Biochemist: What is the target, and where is the site?

Structural biologist: It is a nuclear transport factor 2 family protein from Dokdonella, or possibly one domain of it. The site spans a helical stretch, neighbouring strands and a long loop. The structures are computed, and every effect on binding is a judgement from modelling, with nothing measured.

Biochemist: The target sequence is MAFVLLSTLAACARVPDAKAIRSTIQAMAAAAEARRTGEVLDHVAADFTGNGGEFDRSALERLLRARVLAAQSLGVSIGDVEVELDGSRAIARFDVTLTDGSGRWLPDRRAVLRMTTGWRREGRGWLCYNANWAQR

The starting minibinder is MSEEEYEEALKAFEAFLEEMEEAIKKDYGPLVKELKEIIRELYEKLKRTGSKNVAWEASIYADAFIKAVKLAKAAQ

Here is the predicted structure of the unmutated complex.
């Protein structure tokens, strides 16, 4: 009885794959560079919030689509991704270096953003449900 | 943001608003109208917060506005 319960619990408590989250972040960066808005949003939860509720998924979509319309060059480089797993949830922290070559009204944009992102498992993948960022 | 970065961003934004207000005199359709409203909201937010994130966001929408007007003119 006890061995069966312990074995079952160990199998049910399988740790989510931090490599999957890192790969998802890299895929989102590549999609953003390629101006493939839908591919970015495929990894964003319907209830996504950013920067203390200032952003939702709809606002993120509008911003990404505005960027496509602006036709700006965009470079996205992801630093080392630190993942903290907690069952079906995770926190990923990393730097993003953004380069933007067409800010005609403002100085050239090279920004390093410190990202703190919240993730939850849904089905076979991981969705970002929260993000906070600050320019370094 | 630094006080110098804030003043530069504010000046650039105000110059852009003047250009945008001239464009408002013509009807360029609902996309241009929506972008204009977003840009005005971001200007007020920048003044209230001094946030680099807000300035960054505003620059994206400003560039989108310019392209939207260009596309609308080409369709006339």
């Amino acid at each position: 009885m006890a061995f069966v319960l312990l074995s079952t619990l160990a199998a049910c408590a399988r740790v989510p794959d931090a490599k999957a989250i890192r790969s998802t972040i890299q895929a989102m960066a590549a999609a953003a560079e390629a101006r493939r808005t839908g591919e970015v949003l495929d990894h964003v939860a319907a209830d996504f919030t950013g920067n203390g509720g200032e952003f939702d998924r709809s606002a993120l979509e509008r911003l990404l689509r505005a960027r496509v319309l602006a036709a700006q060059s965009l470079g996205v480089s992801i630093g080392d991704v630190e993942v903290e797993l907690d069952g079906s949830r995770a926190i990923a922290r990393f730097d993003v270096t953004l380069t933007d070559g067409s800010g005609r009204w403002l100085p050239d944009r090279r920004a390093v953003l410190r990202m703190t992102t919240g993730w939850r498992r849904e089905g076979r993948g991981w969705l970002c449900y929260n993000a906070n960022w600050a320019q370094r | 943001m630094s006080e110098e970065e804030y003043e530069e961003a504010l000046k650039a934004f105000e110059a852009f608003l003047e250009e945008m207000e001239e464009a408002i005199k013509k009807d360029y359709g609902p996309l241009v109208k929506e972008l204009k409203e977003i840009i005005r909201e971001l200007y007020e937010k920048l003044k209230r917060t001094g946030s680099k994130n807000v300035a960054w966001e505003a620059s994206i929408y400003a560039d989108a506005f310019i392209k939207a007007v260009k596309l609308a003119k080409a369709a006339q």

Each trial builds on the best design so far, the template. In the first, the binder's isoleucine 60, which rests against the target's Leu63, Ala66 and Arg67, becomes leucine. Should that mutation be avoided?

Structural biologist: Yes, predicted binding drops, and the binder cannot be placed reliably. Leucine is just as hydrophobic but branches differently, so shape probably matters here.

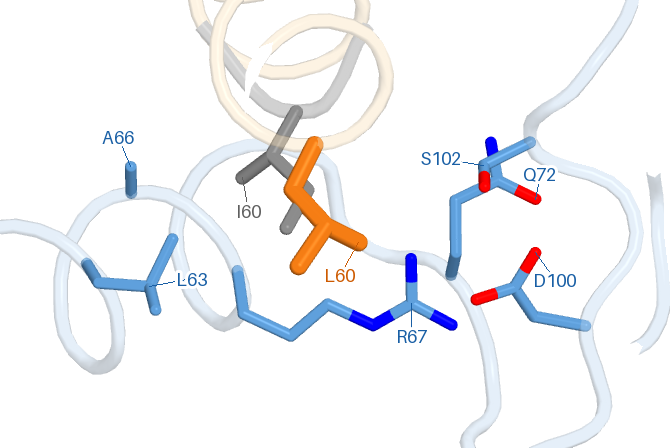
Isoleucine 60 to leucine beside target Leu63, Ala66 and Arg67, with the old side chain gray, the new one orange and target residues blue. Dashes in these pictures mark polar contacts in a single prediction; a bond that most other predictions lack is treated as absent in the text.

Biochemist: The binder's Leu31, in helix 2, only grazes target Leu69. Would changing leucine 31 to serine beat the template?

Structural biologist: Probably not; they come out about even. Serine makes no lasting contact, so that marginal touch seems dispensable. The template stays.

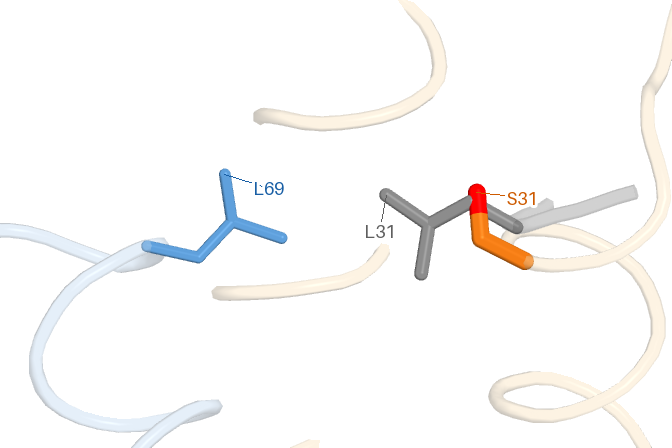
Leucine 31 to serine, with target Leu69.

Biochemist: In helix 3, the binder's Ala64 sits against target Ala66 and Leu69. Does alanine 64 to aspartate reduce binding?

Structural biologist: Yes, the prediction falls sharply, with no dependable arrangement of the complex. Pressing a charge against nonpolar side chains is likely to be costly.

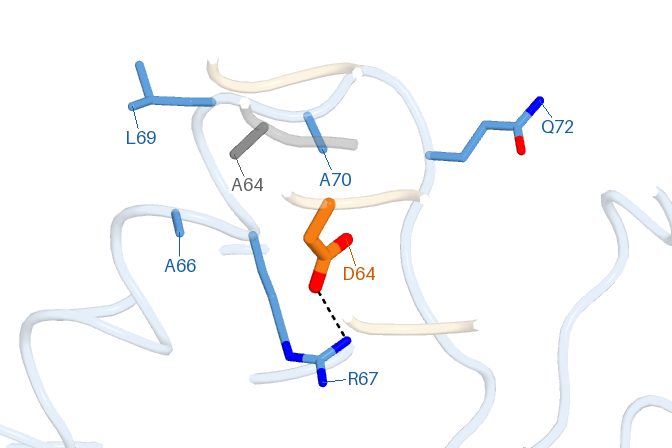
Alanine 64 to aspartate, near target Ala66 and Leu69.

Biochemist: At that same spot, what is your estimate for alanine 64 to lysine?

Structural biologist: It greatly weakens binding, by this estimate, and again the placement is uncertain. Both charges fare badly, suggesting a snug, nonpolar site, though size and charge remain entangled.

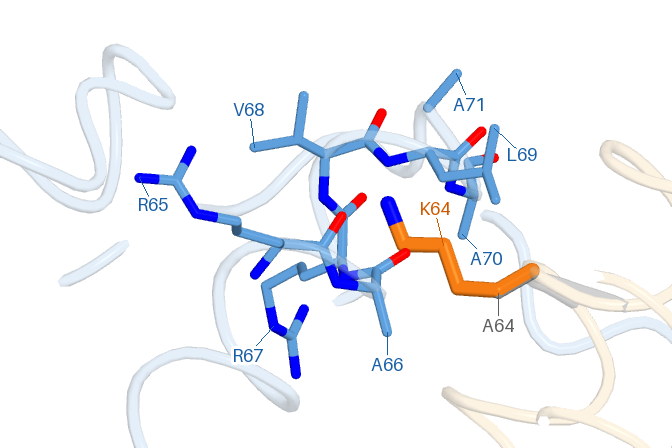
Alanine 64 to lysine, overlaid on the earlier design's pose, near target Ala66 and Leu69.

Biochemist: The binder's Ala12, in helix 1, touches Trp105 in the target's long loop. Tell me what alanine 12 to arginine does to affinity.

Structural biologist: It raises predicted affinity, and this becomes the template. Arg12 still lies against Trp105 and adds a hydrogen bond to the backbone of target Arg104. Its length plausibly lets it cover the ring while reaching a polar partner. The binder's Glu5 also comes to touch target Pro107.

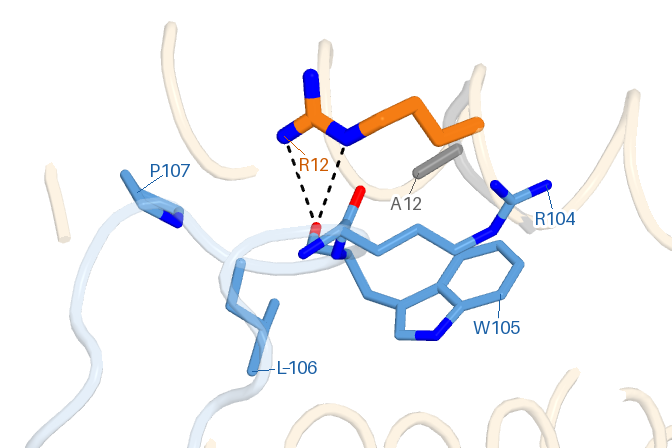
Alanine 12 to arginine, with target Arg104, Trp105 and Pro107.

Biochemist: Now glutamate 5 to leucine, at that Pro107 contact, together with glutamate 18 to proline, which has no regular target contact. Should this pair be avoided?

Structural biologist: No, it gives a large predicted boost, and both mutations enter the template. Leu5 lies against target Pro107 and Asp108, while Pro18 stays off the interface. The binder's Glu8 reaches Pro107, and its Lys52 gains a salt bridge to Asp108 and a hydrogen bond to the target's Arg110 backbone. A better grip on the loop may be responsible, or proline may reshape helix 1; neither mutation can take the credit alone.

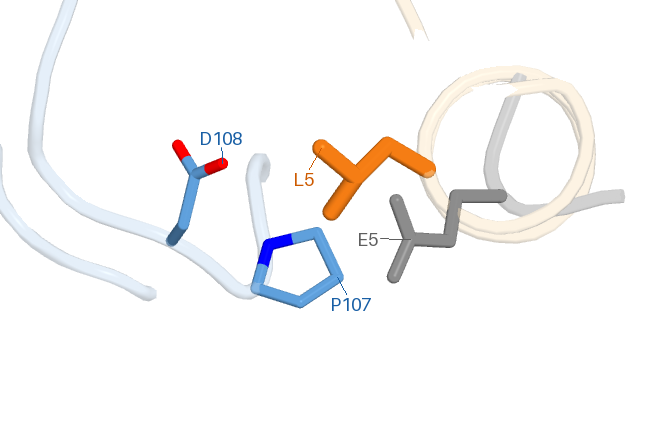
Glutamate 5 to leucine, with target Pro107 and Asp108.

Biochemist: Next come leucine 5 to isoleucine, beside Pro107 and Asp108, and lysine 45 to isoleucine, where the binder has a salt bridge to target Glu54. Would that variant beat the template?

Structural biologist: Probably not; it is expected to fall far short, with no trustworthy binding position. Losing the salt bridge is a plausible cause, but the change at position 5 could contribute.

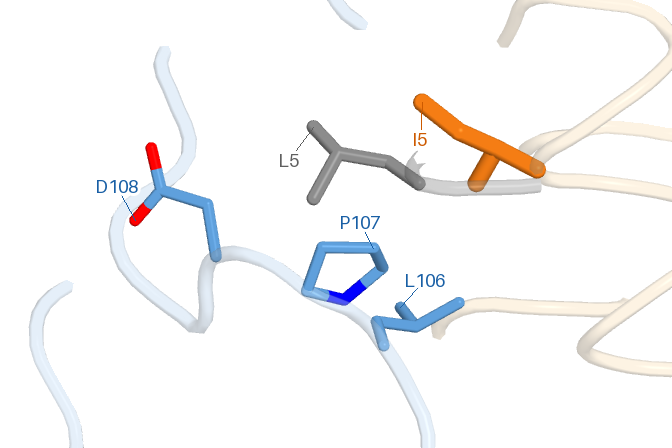
Leucine 5 to isoleucine, near target Pro107 and Asp108.

Biochemist: Take leucine 5 to glutamate with aspartate 63 to asparagine. The binder's Asp63 hydrogen bonds to target Gln72, Ser102 and Trp105 and forms a salt bridge with Arg104. Does the pair reduce binding?

Structural biologist: Yes, heavily, in the prediction. Glu5 loses steady contact with the loop, and Asn63 keeps only the bond to Trp105. The thinned polar network may explain it, but this trial cannot separate the mutations.

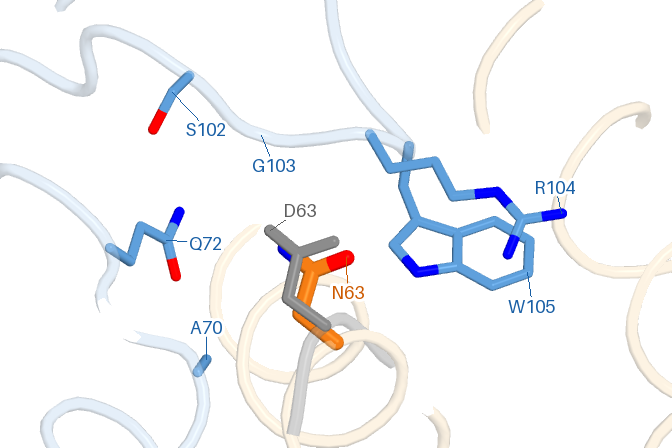
Aspartate 63 to asparagine, with target Gln72, Ser102, Arg104 and Trp105.

Biochemist: What is your estimate for isoleucine 60 to glutamate with isoleucine 66 to phenylalanine? The first sits on target Leu63, Ala66 and Arg67, the second on Arg104 and Trp105.

Structural biologist: Much weaker binding, by this estimate, and no clear pose emerges. Glutamate may disrupt a close hydrophobic fit, consistent with the leucine result at position 60, or phenylalanine may crowd the loop.

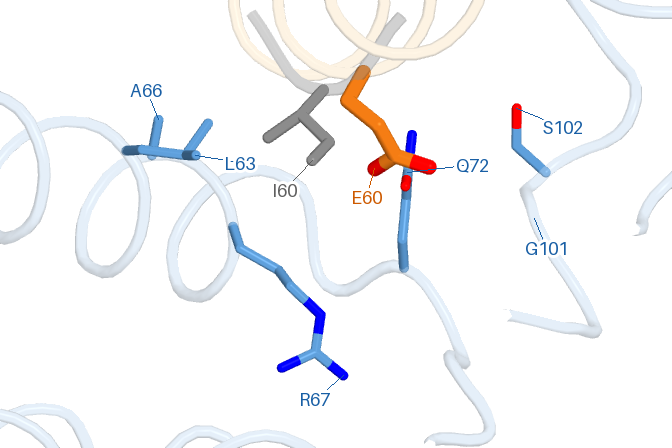
Isoleucine 60 to glutamate, overlaid on the earlier design's pose, near target Leu63, Ala66 and Arg67.

Biochemist: Tell me what aspartate 63 to asparagine does by itself, amid those same polar partners.

Structural biologist: It lowers predicted affinity a great deal. Asn63 bonds to target Gln72 and Trp105 but loses Ser102 and the Arg104 salt bridge. The side chains are almost the same size, so the charged carboxylate appears essential. This mutation alone could account for the earlier pair's decline.

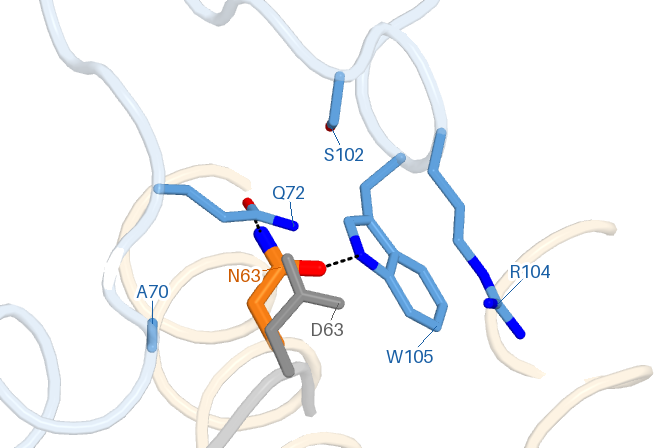
Aspartate 63 to asparagine, with target Gln72, Ser102, Arg104 and Trp105.

Biochemist: The binder's Phe13 touches target Trp105, and its Lys67 lies along Leu69. Should phenylalanine 13 to methionine with lysine 67 to valine be avoided?

Structural biologist: Yes, computed binding drops steeply and the docking becomes doubtful. Methionine lacks the ring, and valine lacks the reach of lysine's hydrocarbon stem. Either loss could matter.

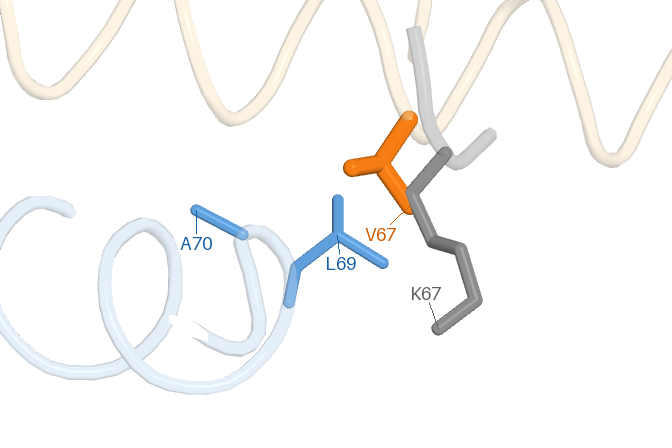
Lysine 67 to valine, near target Leu69 and Ala70.

Biochemist: Consider phenylalanine 13 to tyrosine, against Trp105, with lysine 52 to tyrosine. Besides its bonds to target Asp108 and Arg110, Lys52 contacts Ala111 and Gln135. Would this beat the template?

Structural biologist: Probably not; it is predicted to be far weaker. Tyr13 still meets Trp105, whereas Tyr52 rests on target Leu106 and Ala111 without lysine's polar bonds. The binder's Trp56 also loses target Arg109 and Arg110. That points toward position 52, without clearing position 13.

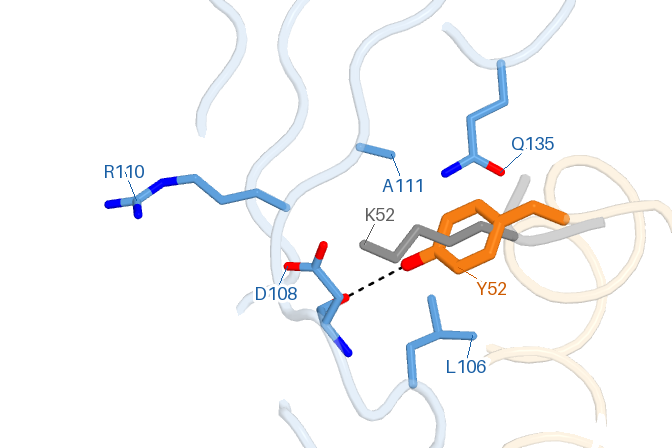
Lysine 52 to tyrosine, with target Leu106, Asp108, Arg110, Ala111 and Gln135.

Biochemist: In helix 2, the binder's Ile38 leans on target Arg62. Does isoleucine 38 to glutamate reduce binding?

Structural biologist: Yes, the modelled loss is large. Glu38 forms no salt bridge with the arginine, nor any stable target contact, and the binder's Lys52, Ala55 and Trp56 lose contacts with the long loop. Isoleucine may help hold the binder's helices in position.

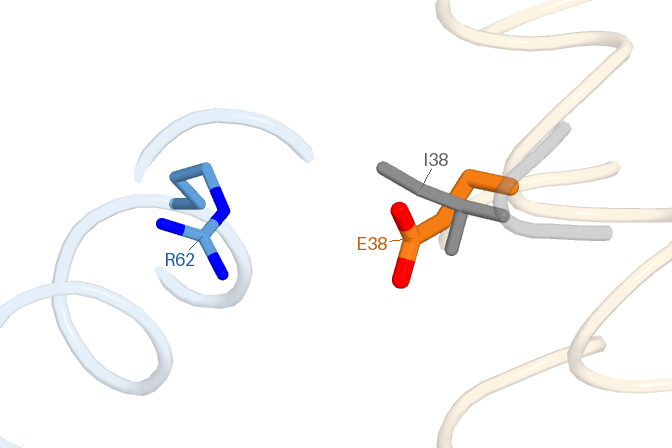
Isoleucine 38 to glutamate, with target Arg62.

Biochemist: Back at the binder's Leu5, against target Pro107 and Asp108, does leucine 5 to phenylalanine strengthen, weaken or preserve binding?

Structural biologist: It weakens it, by this estimate. The ring keeps those contacts and adds target Leu106, but Glu8 leaves Pro107 and Lys52 loses its bond to the Arg110 backbone. Extra contact here may come at the expense of the surrounding fit.

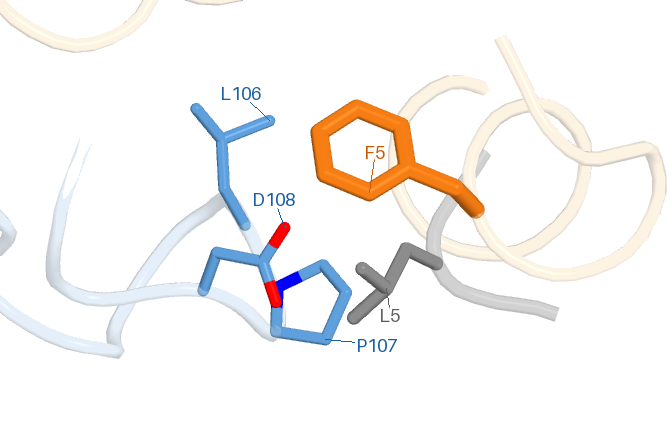
Leucine 5 to phenylalanine, with target Leu106, Pro107 and Asp108.

Biochemist: Tell me what leucine 5 to methionine does at that same contact.

Structural biologist: It lowers expected affinity. Met5 touches the same target residues as leucine, so its own contacts don't explain the drop. The binder's Lys52 again loses the Arg110 bond, along with Ala111, hinting at a shift along the loop.

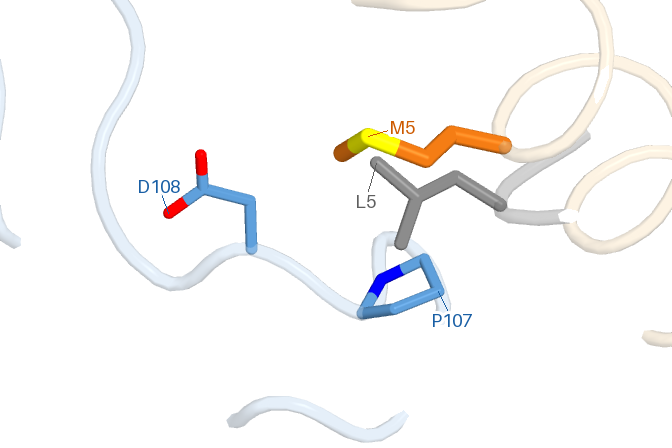
Leucine 5 to methionine, with target Pro107 and Asp108.

Biochemist: Now leucine 5 to glutamate, at Pro107 and Asp108, comes with glutamate 57 to glutamine, which touches target Leu63. Should that combination be avoided?

Structural biologist: No, it boosts predicted binding and becomes the template. Glu5 touches Pro107 and hydrogen bonds to the Asp108 backbone, despite the like charges nearby. Lys52 gains a bond to that backbone too, and Gln57 stays on Leu63. A neutral amide may suit that nonpolar neighbour better, but the individual contributions are unresolved.

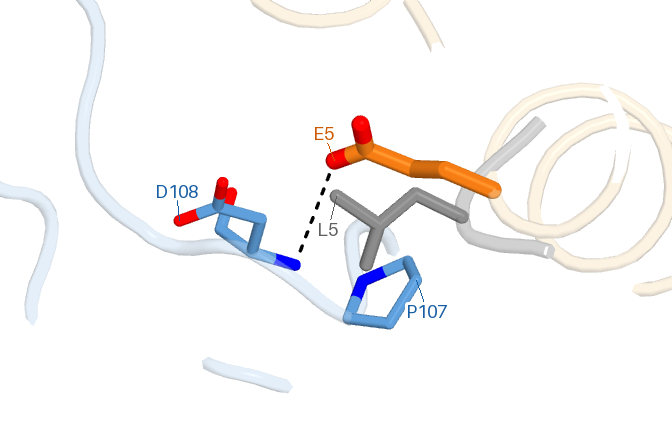
Leucine 5 to glutamate, with target Pro107 and Asp108.

Biochemist: Which design is best overall?

Structural biologist: That last one, predicted to bind far better than the start, with a confidently modelled interface. It carries alanine 12 to arginine, glutamate 18 to proline and glutamate 57 to glutamine, while position 5 is glutamate once more.

Its sequence is MSEEEYEEALKRFEAFLPEMEEAIKKDYGPLVKELKEIIRELYEKLKRTGSKNVAWQASIYADAFIKAVKLAKAAQ

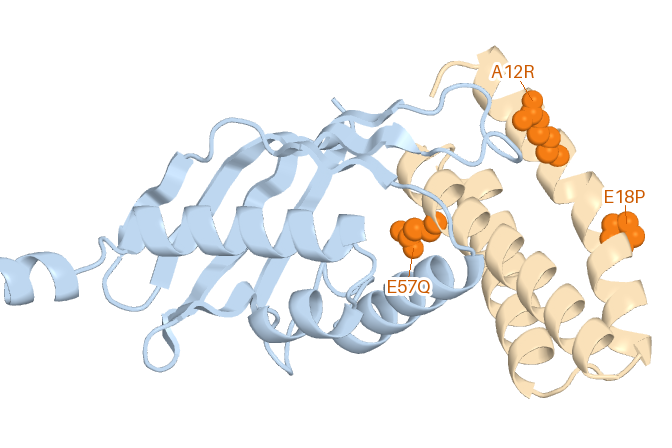
The final complex, target pale blue and binder pale orange, with side chains that differ from the start as orange spheres.

Biochemist: So what does this target want from a binder?

Structural biologist: The predictions favor close, mostly nonpolar packing on the target's helix around Leu63, Ala66 and Leu69, supplied by the binder's Ile60, Tyr61 and small Ala64. On the long loop, they favor a carboxylate at binder position 63 to engage target Arg104 and its neighbours, and Arg12 to cover Trp105 while bonding to the backbone. The binder's Phe13 and Phe16 also meet Trp105, and its Trp56, never varied, spans strands and loop.

The binder's Lys45 and Lys52 pair with target Glu54 and Asp108 and look worth keeping, although each changes only alongside another mutation. Position 5 accepts leucine or glutamate depending on context, and position 31 tolerates serine. The predictions argue against charged side chains at binder positions 64 and 38, neutralizing Asp63, leucine in place of Ile60, and phenylalanine or methionine at position 5.